# Mutations in a minibinder against a thioredoxin-like fold protein

The target is a thioredoxin-like fold domain-containing protein from Pseudomonadota.

Target sequence: MRPLKESLAGLALAALLMLGAAPARSTDLPPAADLRAEADLRAEAEQARRQGGPLIVIYSRRDCKYCETVKRDYLQPLTANPRYRQQVLVRQINQDSAAPLTDFRGQPSSHARFAADEKIKLVPVVAFYGPNGRRLAEPIVGARLPDFYQGYLEEAIEQSIGALQAR

Starting binder sequence: SEEELLRRILRKIAEEYARERAGRRFSAQSLHEFAEEMYIKLGFSPEEARRLLRKQFKELRRLFREYRRRQ

Structure prediction before any mutation:
């Protein structure tokens, strides 16, 4: 039987080593899967509709830890999930980027301009689009309750599918 | 019992949410945030509210859907 002092000292030392380590954890983690919105938003929303589901857009920016968590843990797996990978498209818009994109009306825009037009202030935001930029479900805003994020995502996808079928 | 009290609170939360959101699109996120706010108003800390909701999420959604169906 080990003395209590040794057990407490061991736990304290382990905690200090974990705290004292300088893990570049956010910079050392693999990047999220390719979630770029390099395509025409109008064309991609129509493609998603033809597949029977939404175009899912995450609004992100540089240095957004929660955005990387949402992309890596919740959005990237959709593209590999047999339930969803054939029904949804997942794309990324960076609210702090001047990179060009074609908007839902077929007009030239940029990531930053389009995000501003959609009134995106804080990131992450995950939105669910149909043709002509119709919002098919309420967006998921922030990542304050990460344990529940999968449930939010699944509910919004099912609502989106239902909205497309109701027409 | 404590379980029975918590179930009554959860049912009340689901009913109140449904009334406040009548005619609006359902969002799992908004239901959870509403429930967290209600628990905080009842005197739970944010951490306690999150712990309870982690266990209660499926039941909360079920109660909400059941209440709306009966309206």
């Amino acid at each position: 039987m080990r003395p209590l002092k040794e057990s407490l000292a061991g736990l304290a030392l382990a905690a200090l080593l974990m705290l004292g380590a300088a893990p570049a954890r956010s910079t050392d983690l693999p990047p999220a899967a390719d979630l770029r919105a390099e395509a025409d938003l109008r064309a991609e929303a129509e493609q998603a509709r033809r597949q029977g589901g939404p175009l899912i857009v995450i609004y992100s920016r540089r240095d957004c830890k929660y955005c990387e968590t949402v992309k890596r843990d919740y959005l990237q797996p959709l593209t590999a999930n047999p339930r969803y990978r054939q029904q949804v498209l997942v794309r990324q818009i960076n609210q702090d980027s001047a990179a060009p994109l074609t908007d839902f009306r077929g007009q030239p825009s940029s990531h930053a301009r389009f995000a501003a037009d959609e009134k995106i202030k804080l990131v992450p935001v995950v939105a669910f689009y149909g043709p002509n930029g119709r919002r098919l479900a309420e967006p998921i805003v922030g990542a304050r309750l990460p344990d529940f994020y999968q449930g939010y995502l699944e509910e919004a996808i099912e609502q989106s599918i239902g909205a497309l079928q109701a027409r | 019992s404590e379980e029975e009290l918590l179930r009554r609170i959860l049912r009340k939360i689901a009913e109140e949410y449904a009334r406040e959101r009548a005619g609006r699109r359902f969002s799992a996120q908004s239901l959870h945030e509403f429930a967290e706010e209600m628990y905080i108003k009842l005197g739970f800390s944010p951490e306690e509210a999150r712990r309870l909701l982690r266990k209660q999420f499926k039941e909360l959604r079920r109660l909400f859907r059941e209440y709306r169906r009966r309206q």

Every structure and outcome below is a computed prediction, and none rests on measured binding.

## 1. Positions 29 and 54

Mutating binder glutamine 29 to phenylalanine and arginine 54 to lysine is computed to be unfavorable relative to the starting design, which remains the current lead. Gln29, in helix 2, lies against target Ile140 and Tyr152 and hydrogen-bonds to the Val141 backbone. Arg54, in helix 3, forms a salt bridge with target Asp147. Lysine keeps the charge, whereas phenylalanine cannot supply the hydrogen bond, but the design has no reliable pose and neither mutation is isolated.

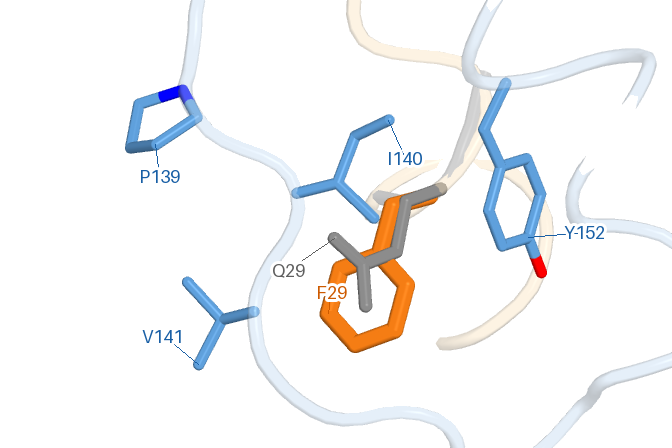
Glutamine 29 to phenylalanine, overlaid on the earlier pose, with the old side chain gray, the new one orange and target Pro139, Ile140, Val141 and Tyr152 blue. Here and below, any dashes link polar atoms that lie close in one sampled model; the text follows the consensus of the predictions, so the two can differ.

## 2. Positions 29 and 36

A design with glutamine 29 to leucine and glutamate 36 to isoleucine is inferior by the score. Its placement is uncertain, but these aliphatic side chains can replace neither Gln29's hydrogen bond nor the salt bridge from Glu36, also in helix 2, to target Arg144.

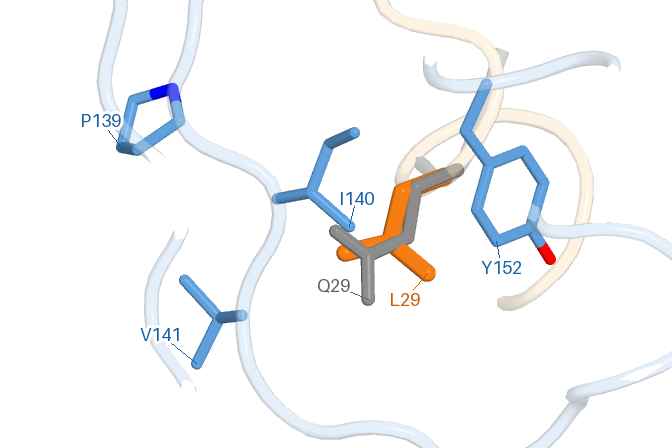
Glutamine 29 to leucine, overlaid on the earlier pose near target Ile140, Val141 and Tyr152.

## 3. Position 33

Glutamate 33 to tryptophan is predicted to be deleterious. From helix 2, Glu33 rests against target Arg144 and pairs with its charge. The mutant cannot be placed dependably; a bulky, neutral ring presumably suits this arginine less well than a carboxylate does.

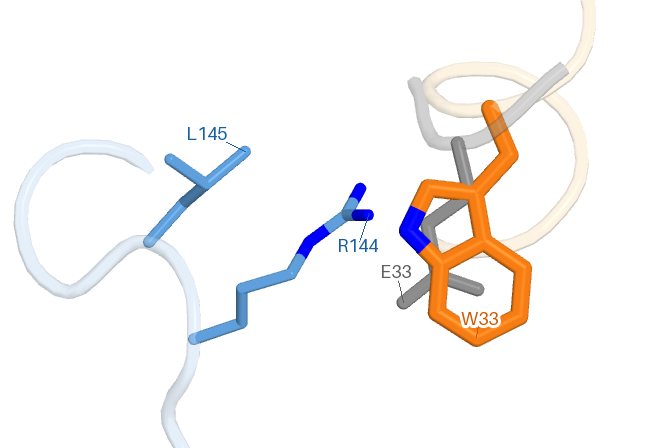
Glutamate 33 to tryptophan beside target Arg144 and Leu145.

## 4. Positions 16 and 29

Combining glutamate 16 to threonine with glutamine 29 to arginine is computed to be unfavorable. No trustworthy pose emerges. Glu16, in helix 1, has no persistent target contact, so suspicion falls on position 29, where arginine can donate hydrogen bonds but may be too long to reproduce glutamine's geometry.

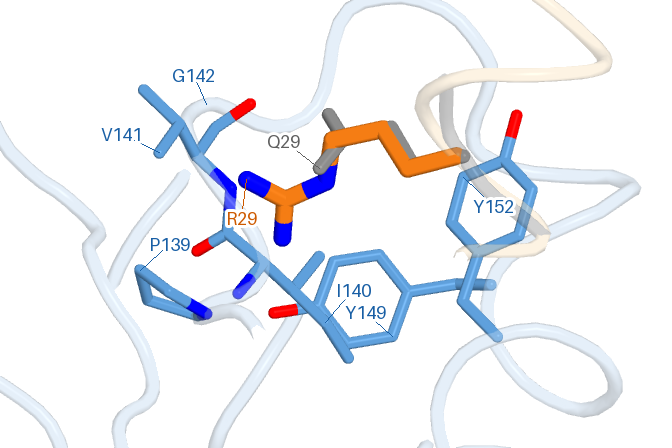
Glutamine 29 to arginine, overlaid on the earlier pose near target Ile140, Val141, Gly142 and Tyr152.

## 5. Position 29

On its own, glutamine 29 to methionine is predicted to be deleterious, and the starting design stays the current lead. Methionine is similar in size and flexible but lacks the amide. Although the new contacts are unresolved, the lost bond to target Val141 is a plausible cause, consistent with the earlier replacements.

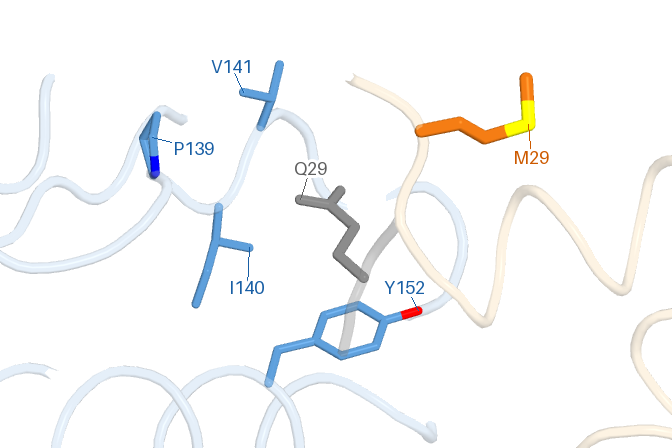
Glutamine 29 to methionine, overlaid on the earlier pose near target Ile140, Val141 and Tyr152.

## 6. Positions 25 and 61

With arginine 25 to leucine and arginine 61 to methionine, the design is superior by the score and becomes the current lead. In the binder's loop, Leu25 keeps the contacts with target Ala137 and Glu138 and adds Arg135. In helix 3, Met61 lies against target Glu155, replacing a salt bridge. Binder His32 also gains target Leu145, and binder Phe57 meets target Gly151 and Tyr152. Broader packing may outweigh the lost ion pair, though neither mutation can be credited separately here.

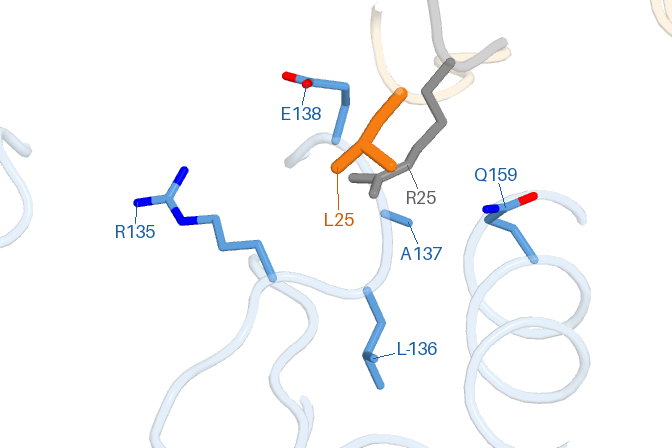
Arginine 25 to leucine near target Arg135, Ala137 and Glu138.

## 7. Positions 25 and 50

Leucine 25 to valine with arginine 50 to glutamate is inferior to the current lead by the score. Arg50, in helix 3, touches target Leu145 close to the like-charged Arg144. Glutamate should relieve that repulsion but may suit the target leucine poorly, while the shorter valine may lose reach toward target Arg135. Without a credible pose, the cause stays open.

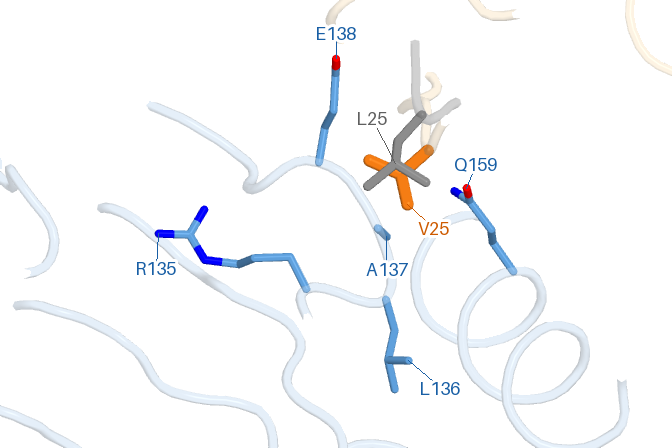
Leucine 25 to valine near target Arg135, Ala137 and Glu138.

## 8. Positions 29 and 33

Glutamine 29 to methionine together with glutamate 33 to lysine is computed to be strongly unfavorable. The bound arrangement is uncertain. The design loses the amide that engages target Val141 and puts a positive charge where Glu33 meets target Arg144, probably compounding the cost.

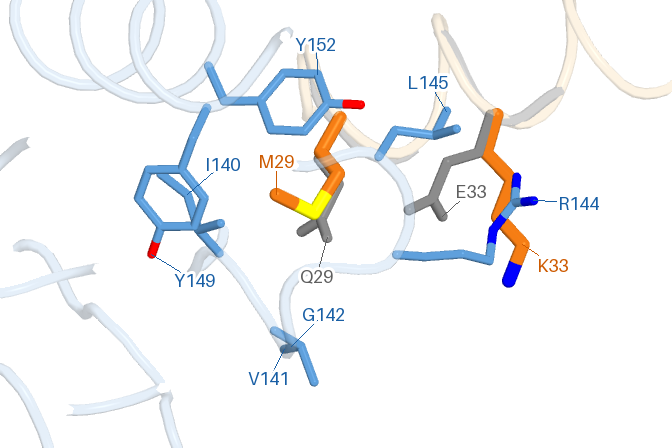
Glutamine 29 to methionine and glutamate 33 to lysine, overlaid on the earlier pose near target Val141, Arg144 and Tyr152.

## 9. Positions 27 and 65

Mutating serine 27 to aspartate and arginine 65 to glutamine gives a design far inferior by the score. Ser27, in the loop, adjoins target Glu138, and Arg65, in helix 3, forms a salt bridge with target Glu155. No dependable complex results, but aspartate could repel the first glutamate, and glutamine cannot balance the charge of the second.

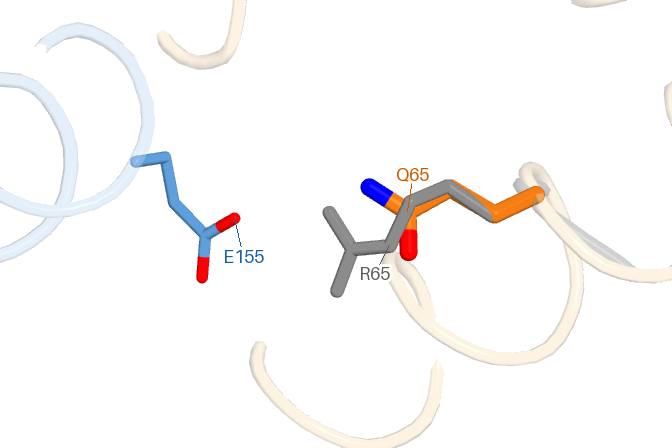
Arginine 65 to glutamine, overlaid on the earlier pose beside target Glu155.

## 10. Position 50

Arginine 50 to leucine is predicted to be highly beneficial and enters the current lead. Leucine keeps the contact with target Leu145 while removing the positive charge near Arg144, so a hydrophobic match without repulsion is the likely explanation. The surroundings adjust too: binder Arg21 and Ser27 gain polar bonds to target Glu138, and the binder's Phe26 backbone bonds to target Gln159, while binder Leu25, His32 and Glu33 lose some packing.

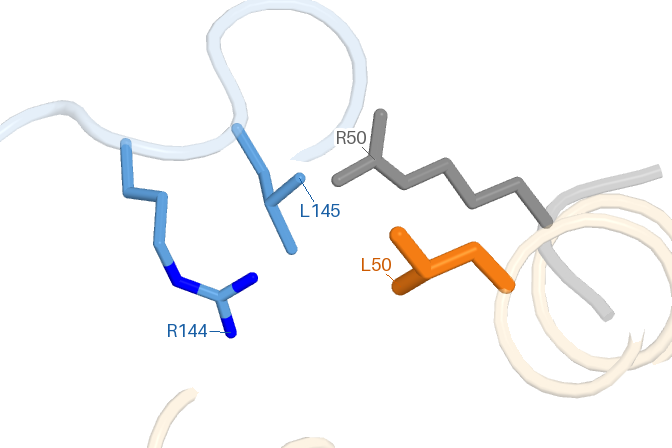
Arginine 50 to leucine beside target Arg144 and Leu145.

## 11. Positions 20 and 22

The pair glutamate 20 to lysine and alanine 22 to proline is computed to be favorable, and both are carried forward. Neither position 20, in helix 1, nor position 22, in the loop, steadily touches the target before or after. Binder Glu33 regains its salt bridge with target Arg144, while the polar bonds just acquired by binder Arg21, Phe26 and Ser27 disappear. Proline might stiffen the loop, but the contacts do not clearly explain the gain.

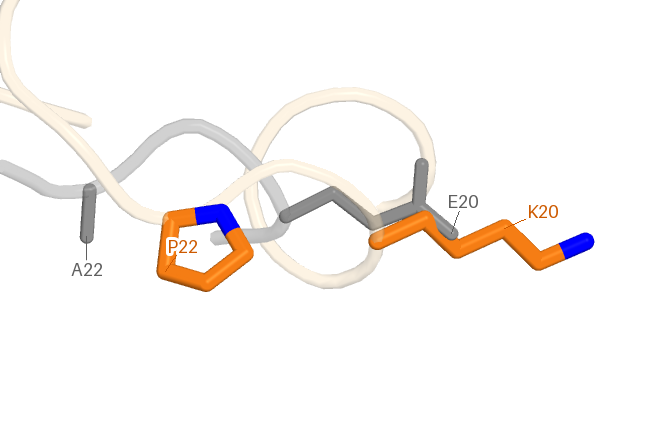
Glutamate 20 to lysine and alanine 22 to proline, with no target residue near enough to draw.

## 12. Position 51

Arginine 51 to glutamate is predicted to be roughly neutral, leaving the current lead unchanged. Arg51, in helix 3, has no lasting target partner. The glutamate touches target Leu19, outside the main site, and binder Phe26 gains contact with target Glu155, apparently to little net effect.

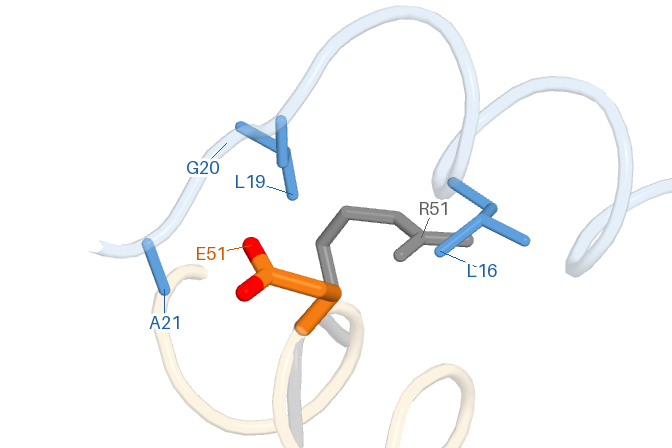
Arginine 51 to glutamate near target Leu16, Leu19, Gly20 and Ala21, with the old binder overlaid on the new pose.

## 13. Position 53

Leucine 53 to tyrosine is computed to be very unfavorable. Leu53, in helix 3, only grazes target Phe148, whereas tyrosine presses against target Leu145 and Phe148 and hydrogen-bonds to Tyr152. The binder shifts, however, and despite further new contacts it loses the salt bridges from Glu33 to target Arg144 and from Arg54 to target Asp147, along with Leu50's contact with target Leu145. The larger ring seems to displace more valuable interactions than it creates.

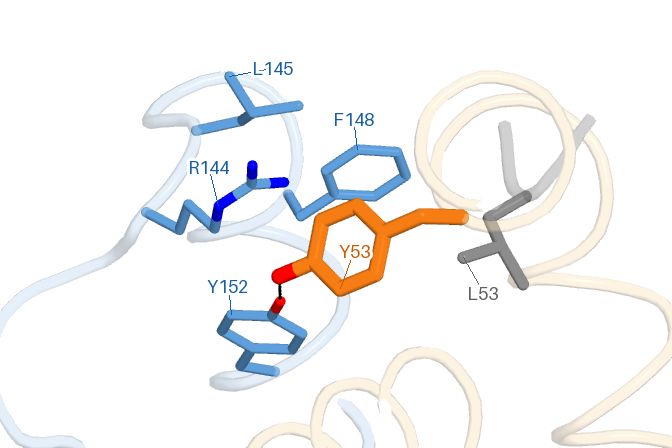
Leucine 53 to tyrosine among target Arg144, Leu145, Phe148 and Tyr152.

## 14. Position 28

The design carrying alanine 28 to threonine is far inferior by the score. Ala28, in helix 2, nestles against target Tyr152 and Glu155. Threonine still touches the tyrosine and hydrogen-bonds to the glutamate, but the binder moves: its Phe57 leaves target Gly151 and Tyr152, and its Leu50 leaves target Leu145. There is probably too little room for a branched side chain.

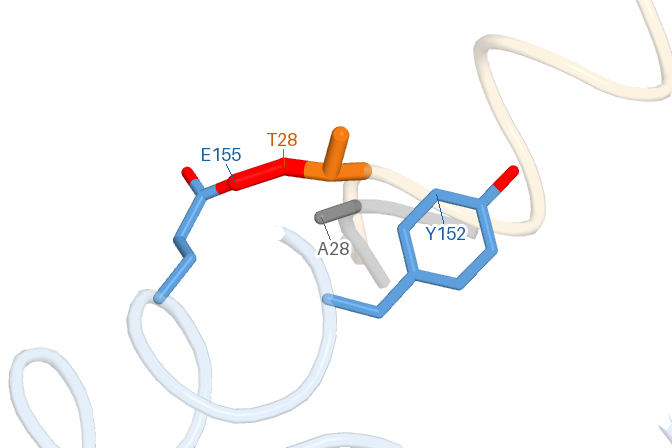
Alanine 28 to threonine beside target Tyr152 and Glu155.

## 15. Position 25

Reverting leucine 25 to arginine is predicted to be strongly deleterious. Packing against target Ala137 and Glu138 gives way to a salt bridge with Glu138 and a hydrogen bond to the target's Arg135 backbone, and the pose shifts. This isolates the value of leucine in the current lead, where compact nonpolar contact appears to seat the loop better than these polar bonds.

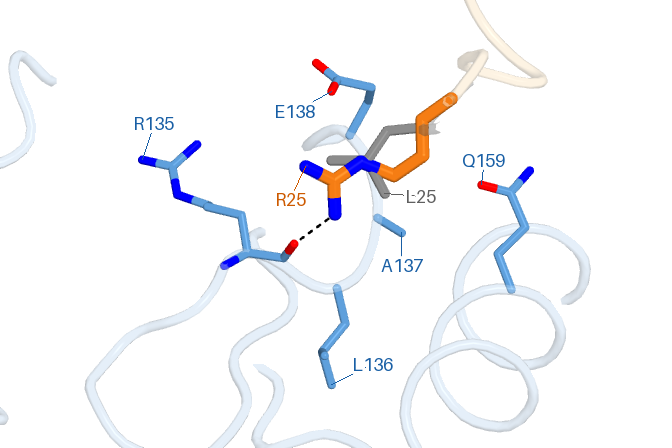
Leucine 25 to arginine near target Arg135, Ala137 and Glu138.

## 16. Position 26

Phenylalanine 26 to asparagine is computed to be markedly unfavorable. This loop residue only brushes target Glu138, Glu155 and Gln159, and asparagine retains just the faint Glu138 contact, which hardly explains so large an effect. Elsewhere, binder Phe57 trades target Tyr152 and Glu155 for Phe148, and binder Glu33 loses its bridge to target Arg144. The ring may therefore support the binder's own shape.

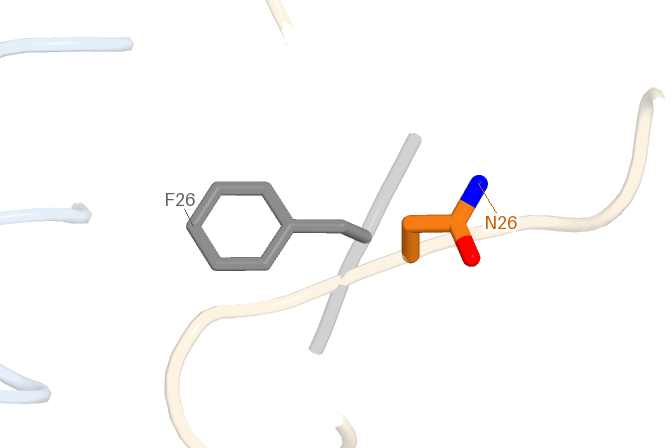
Phenylalanine 26 to asparagine, with the old binder overlaid on the new pose and no target residue near enough to draw.

## What the predictions favor

Design 11 is the best overall, far superior to the start by the score and with a confidently predicted interface. It carries the new residues Lys20, Pro22, Leu25, Leu50 and Met61.

Final binder sequence: SEEELLRRILRKIAEEYARKRPGRLFSAQSLHEFAEEMYIKLGFSPEEALRLLRKQFKELMRLFREYRRRQ

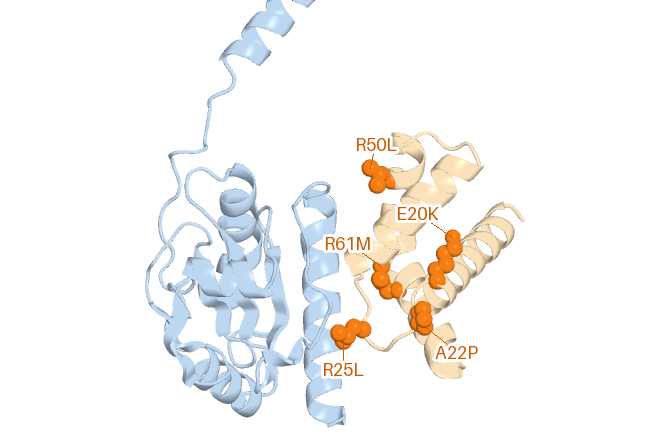
The final complex, with the target pale blue, the binder pale orange and the side chains that differ from the start as orange spheres.

The predictions favor close packing over the target's Leu145, Phe148 and Tyr152, supplied by binder Ala28, His32, Leu50 and Phe57. On the binder, they prefer a small residue at 28, leucine at 25 and 50, phenylalanine at 26, and glutamine at 29 to reach the target's Val141 backbone. Complementary charges surround this patch: binder Glu33 and Glu36 face target Arg144, while binder Arg54 and Arg65 face target Asp147 and Glu155, respectively. Of these charges only Glu33 is tested alone, and Lys20, Pro22 and Met61 are likewise supported only in combination.

The predictions disfavor positive charge near target Arg144, loss of the amide at binder position 29, and possibly an acid at 27. They also argue against added bulk at 28 or 53 and arginine at 25, each of which gains a hydrogen bond but moves the binder out of its preferred pose.